A binding site made largely of loops, with greasy side chains set among basic residues and exposed backbone, poses a mixed chemical problem: a partner has to bury nonpolar surface while satisfying the polar groups around it. The target here was a YokE-like PH domain-containing protein from Lacticaseibacillus pantheris, and the binder was an 81-residue minibinder. All structures and effects on binding described here were computed, and none was measured.

Target sequence: MTNSATTNADQPIAASQGYNAETPVPPAMGNSMYRDLKEGRIKEYKKAIGLPTTIDNVIYGQIQHLASALVGPIATIATNKNVLVDFEDDGVFIFGLNVACNFNGKNVWAPGAKIEMSSGMLNDSLVVEANGERIKYTVSKRLLGIPWQKENAKAALAKFS

Starting binder sequence: GPTSDEIYEFLGKLEQTFEENVDPDDEDLDDFFDSDDDEDDDETAEEEFERMVRKMKRFARRKKNYRLLRIIIRRVADFLS

Modelled complex:
Amino acid sequence: MTNSATTNADQPIAASQGYNAETPVPPAMGNSMYRDLKEGRIKEYKKAIGLPTTIDNVIYGQIQHLASALVGPIATIATNKNVLVDFEDDGVFIFGLNVACNFNGKNVWAPGAKIEMSSGMLNDSLVVEANGERIKYTVSKRLLGIPWQKENAKAALAKFS
Amino acid sequence: GPTSDEIYEFLGKLEQTFEENVDPDDEDLDDFFDSDDDEDDDETAEEEFERMVRKMKRFARRKKNYRLLRIIIRRVADFLS
Repeated sequence: MTNSATTNADQPIAASQGYNAETPVPPAMGNSMYRDLKEGRIKEYKKAIGLPTTIDNVIYGQIQHLASALVGPIATIATNKNVLVDFEDDGVFIFGLNVACNFNGKNVWAPGAKIEMSSGMLNDSLVVEANGERIKYTVSKRLLGIPWQKENAKAALAKFS
Repeated sequence: GPTSDEIYEFLGKLEQTFEENVDPDDEDLDDFFDSDDDEDDDETAEEEFERMVRKMKRFARRKKNYRLLRIIIRRVADFLS
């Protein structure tokens, strides 16, 4: 069965409720930095939660300011310093990352989220807005050892700036 | 000494500084950092710290970016003090 063969191939089944999906992290050995940001691991994790396994629509980001006062659908992910942001047709899926930038099992689905990006000299900026709440991320123009970040950040900037 | 989490946090900050001081389109970055043949999934945080700092210094020296090299050396020394 292919990722496109069923009615659930394009829907984030694990996060259909628009917040805080507690999804088991697929097993991996060790805790080396960026282990889970390799293409194969991202695809494995996206498949496990029912997302399309595309890679060209994800970017790594760091929250600019931790925000514990939010109460809406993105509140839980706003306490994560590191995230992987997955741009889907009908919303944004945000994966929480631990301090080594490996999946921590927290996910937020923000259907219909408004996305704004802007280019900076050193870094780009990403704003995700859902239900009137905003999270601001710094987006590195590239990530060492993770070649998809450079191209994907450029593509996202072109789409959302 | 520093905890594993402290090491990973420092490495993330150091990488951010490194990225701000290099050309993001420099193709040598792929060669220097995509060579993960000696990377071990069982690496301790300390081993990864040593490997990543070494790669960053080597890149900075190769590019004759001595300002970046001094930044790396100073940040590592401060972290380990």

In the starting model, the binder's first helix ran from target M33 and V99 to target L144. The following loop and second helix lay along the target's K141–L144 stretch, and the third helix reached target S32 and M33.

Round 1 tested F33V in the second helix, where the binder's phenylalanine rested against target L144. The binder with this swap was predicted to fall far short of the starting design, and it could not be placed reliably on the target. Valine probably lacked the reach and broad face of the phenyl ring.

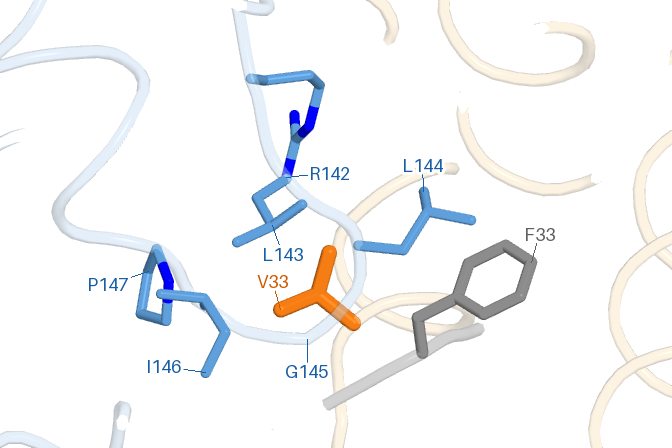
F33V is overlaid on the earlier pose near target R142–P147, with the old side chain gray, the new one orange and target residues blue. Here and below, any dashes link polar atoms that lie close in one sampled model; the discussion ignores those that don't recur across predictions.

Round 2 combined the loop swaps D36M and D42N. Binder D36 had formed a salt bridge with target K38, while D42 had no lasting contact. With both swaps, the complex was predicted to form less readily. M36 met target L144, N42 grazed target M29, and binder F32 and F33 gained contacts along target R142–L144. However, the salt bridge disappeared, and binder F18, E19 and P24 lost interactions with that same stretch. The new contacts seemed to replace more useful ones.

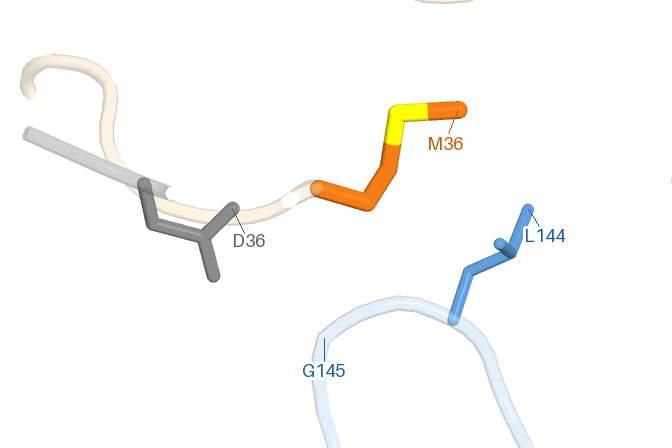
D36M is shown near target L144 and G145, with the old binder overlaid on the new pose.

Round 3 paired F18Q with E19R in the first helix. Both original residues touched target L144, and E19 also hydrogen-bonded to its backbone. The predicted effect was a large reduction in binding, with no dependable pose. Lost nonpolar contact at position 18 or repulsion between binder R19 and target R142 could each have contributed.

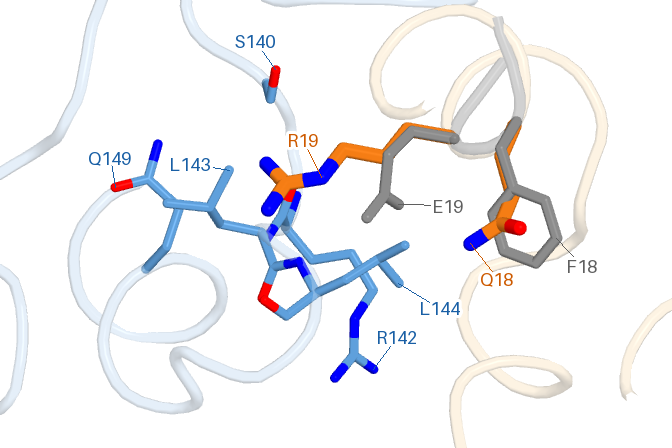
F18Q and E19R are overlaid on the earlier pose near target R142, L143 and L144.

Round 4 made the swap D37E at a loop position with no persistent target contact. Predicted affinity was essentially unchanged, and the starting design was retained. E37 also stayed clear of the target, so lengthening the side chain while keeping its charge apparently mattered little.

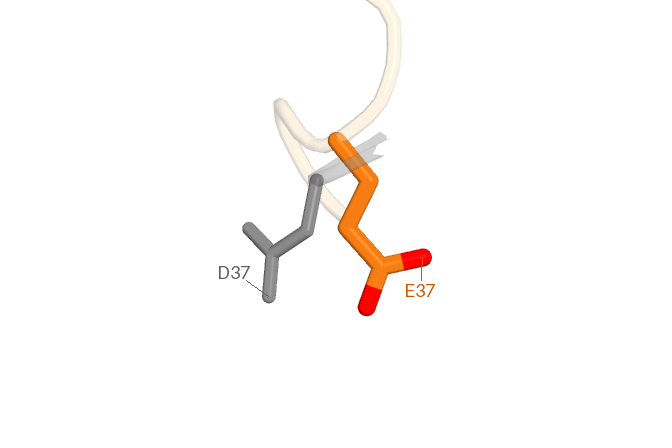
D37E is shown with no target residue close enough to be drawn.

Round 5 combined L29I and E48M. Binder L29 lay against target R142, while E48 in the third helix contacted target S32 and M33 and hydrogen-bonded to the M33 backbone. This binder was predicted to bind far more weakly than the best design so far and had no trustworthy pose. Methionine could not readily replace that hydrogen bond, and isoleucine branches closer to the backbone than leucine, but the two effects were not separated.

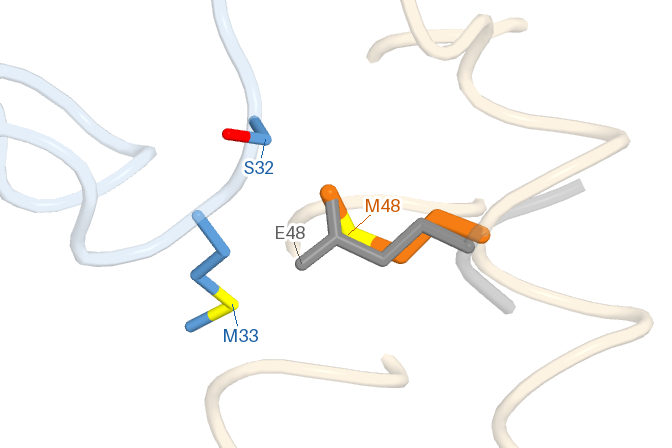
E48M is overlaid on the earlier pose beside target S32 and M33.

Round 6 tested Q16E with P24E. Binder Q16 brushed target Q62 and N123, whereas the loop residue P24 sat against target K141 and R142 and made a backbone hydrogen bond to R142. Complex formation was predicted to become less favorable. E16 only skimmed Q62, and E24 kept the hydrogen bond but lost the packing. The salt bridge from binder D25 to target K154 also vanished. The proline ring may have steadied this loop in a way that a complementary charge could not.

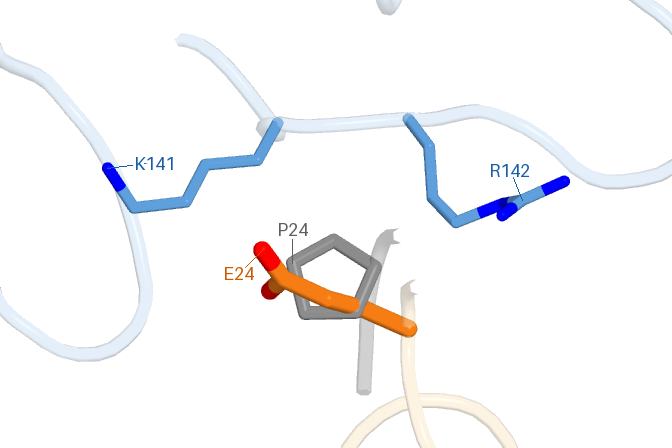
P24E is shown beside target K141 and R142.

Round 7 introduced L11F and F33Y, replacing binder residues that touched target M33 and L144, respectively. The modelled effect was to reduce binding sharply, and the binder's position became uncertain. Either the bulkier ring at position 11 or the added hydroxyl at position 33 might have disrupted a close nonpolar fit.

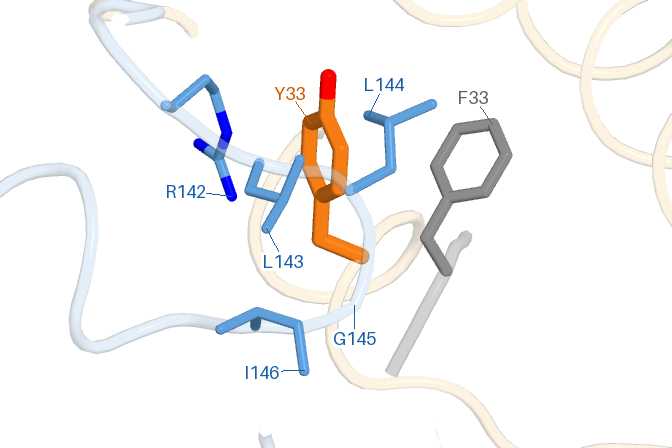
F33Y is overlaid on the earlier pose near target R142–I146.

Round 8 examined L29Y alone, changing the leucine that leaned on target R142. Computed affinity was reduced. Y29 kept the R142 contact, reached target L144 and hydrogen-bonded to its backbone. Meanwhile, binder F18 lost target L144, P24 lost its packing against R142, and D25 lost its salt bridge to K154. The larger ring probably gained its contacts by displacing its neighbors.

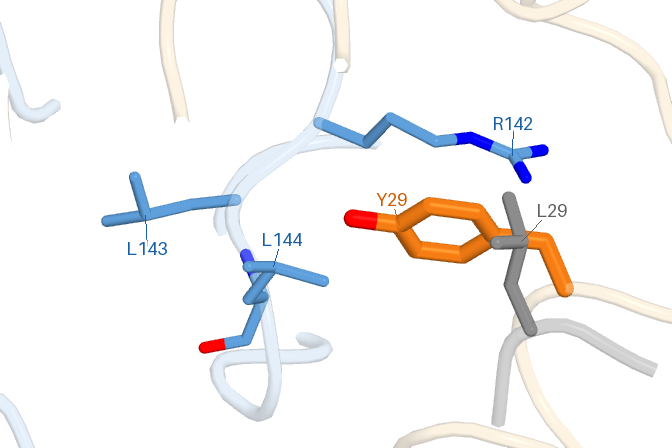
L29Y is shown beside target R142, L143 and L144.

Round 9 joined E20Y to F33L. Binder E20 touched target L122 and hydrogen-bonded to N123, and F33 contacted target L144. This binder was predicted to perform far below the best design so far, and no reliable complex emerged. Loss of the glutamate's hydrogen bond or of the aromatic ring could have been responsible.

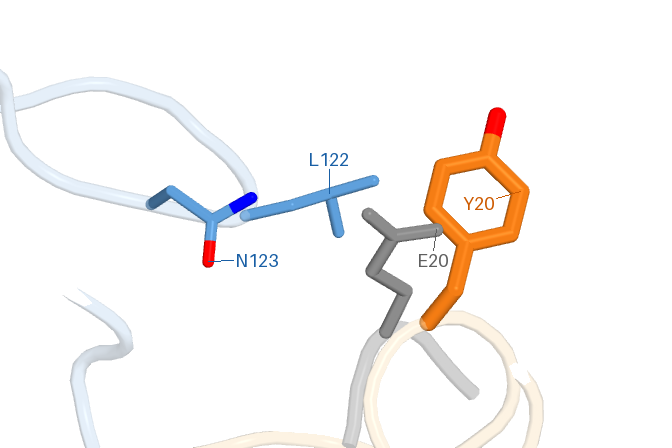
E20Y is shown near target L122 and N123.

Round 10 paired F33L with E9D, which shortened a first-helix residue that only grazed target V99. The complex was predicted to form much less readily, again without a credible pose. Although F33L was never tested alone, its recurrence, together with the valine and tyrosine variants, suggested that position 33 needed phenylalanine's particular size and shape.

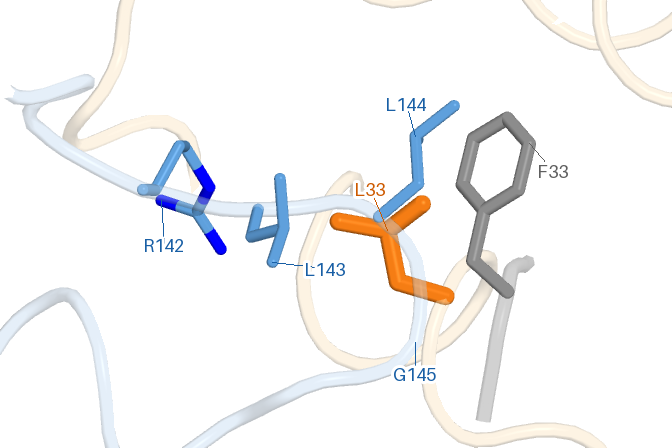
F33L is shown near target R142–G145.

Round 11 combined G12K with D37E. Binder G12 in the first helix made slight contact with target M33, and D37 had no stable contact. The variant was predicted to improve binding, and both swaps were carried forward. K12 lay against target M33 and V99 and hydrogen-bonded to target N82 and the V99 backbone. Binder E9 also settled against V99, although the P24 packing against target R142 and the D25 salt bridge to target K154 were lost. Because E37 remained away from the target and had been neutral alone, lysine was the likely cause. Its hydrocarbon stem could fill space that glycine left empty while its amine reached polar partners.

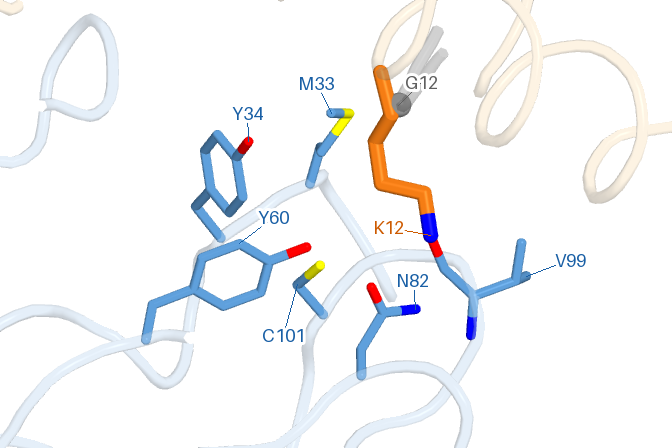
G12K is shown among target M33, Y34, Y60, N82, V99 and C101.

Round 12 added E15T and E39R to this new best design. Binder E15 contacted target Y34 and L144, hydrogen-bonding to Y34 and the L144 backbone, while the loop residue E39 brushed target K38. Predicted affinity fell. T15 retained only the packing against L144, and binder Y8 lost contact with target M33. New hydrogen bonds from binder R39, Q16 and E20 to target S32, Q62 and N123, respectively, did not compensate, nor did restored P24 packing. Threonine was probably too short to bridge the two target loops.

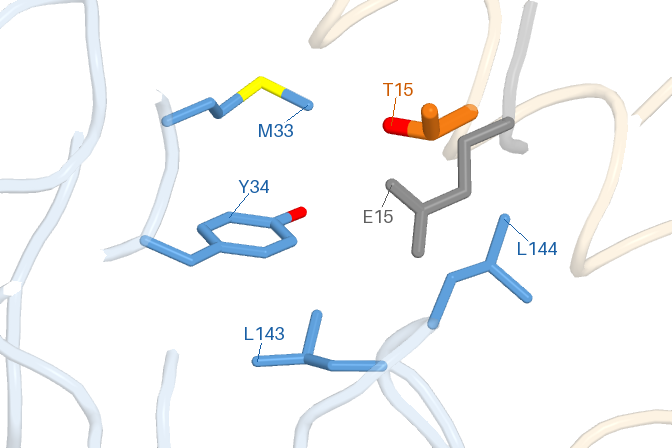
E15T is shown near target M33, Y34, L143 and L144.

Round 13 tested E15L with E48Q, altering the binder glutamates that hydrogen-bonded to target Y34 and L144, and to the target M33 backbone, respectively. This binder was predicted to bind much more weakly than the best design so far. Q48 preserved the contacts of E48, whereas L15 lost its hydrogen bonds and only skimmed target M33 and L144. This pointed to a need for a long, polar side chain at position 15, although removing the charge at position 48 may also have mattered.

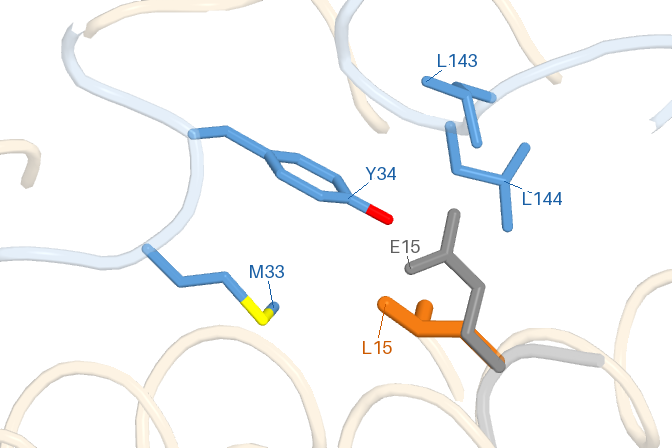
E15L is shown near target M33, Y34, L143 and L144.

Round 14 made the loop swaps D34Y and D40V. Binder D34 hydrogen-bonded to the backbone of target G145, and D40 lightly touched target S32. The complex was predicted to form less readily. Y34 of the binder rested on target G145 and P147 without the hydrogen bond, and V40 made no lasting contact. Ring packing may have been a poor substitute for a polar partner to the exposed backbone.

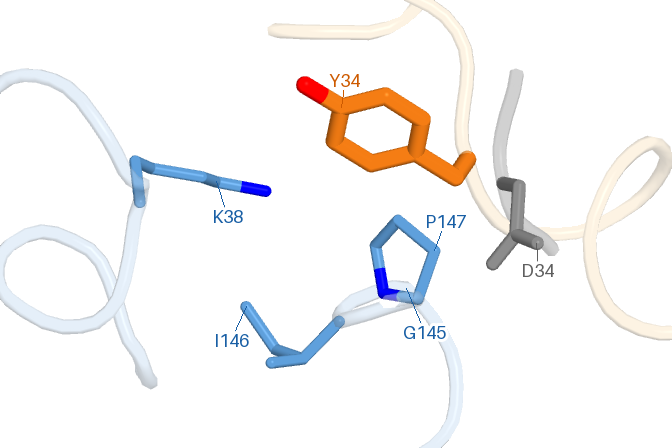
D34Y is shown near target K38, G145, I146 and P147.

Round 15 tested E19W, replacing a first-helix glutamate that now lay against target R142 and L144. The predicted effect was a large improvement in binding, and the swap was kept. W19 contacted target R142, L143 and L144 and hydrogen-bonded to the R142 backbone. Binder P24 regained its packing against R142, Q16 hydrogen-bonded to target Q62, and D25 formed a salt bridge with target K150. The indole probably suited this loop because it offered both a broad nonpolar face and an NH donor.

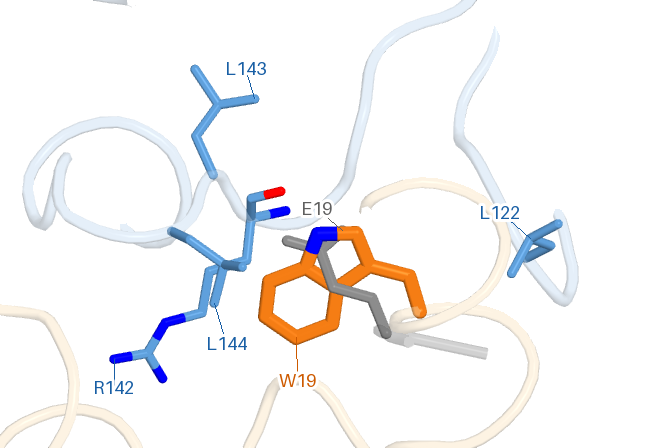
E19W is shown beside target L122, R142, L143 and L144.

The best design overall carried G12K, D37E and E19W. It was predicted to bind far better than the starting design, and its interface was modelled with confidence.

Final binder sequence: GPTSDEIYEFLKKLEQTFWENVDPDDEDLDDFFDSDEDEDDDETAEEEFERMVRKMKRFARRKKNYRLLRIIIRRVADFLS

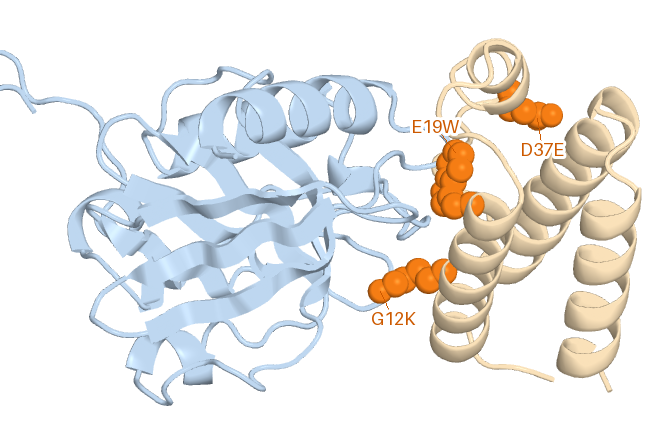
The final complex is shown with the target pale blue, the binder pale orange and the side chains that differ from the start as orange spheres.

The predictions favored a binder that enclosed target R142–L144, with tryptophan at binder position 19, phenylalanine at 33, and the original F18, P24 and L29 around them. At the patch around target M33 and V99, they favored lysine over glycine at position 12, alongside binder Y8 and L11. K12 touched target M33 and C101 in the final model without its earlier hydrogen bonds, so filling that space may have been its more durable contribution.

The favored polar contacts came from binder E15 bridging target Y34 and the L144 backbone, D34 meeting the target G145 backbone, and E48 meeting the target M33 backbone. Binder D30 and D34 also paired with target R142, and D25 with target K150 and K154. Several of these preferences rested on paired swaps or on contacts alone and remained tentative. The predictions argued against replacing F33, trading hydrogen-bonding carboxylates for nonpolar side chains, and adding bulk that gained contacts at the expense of neighboring residues.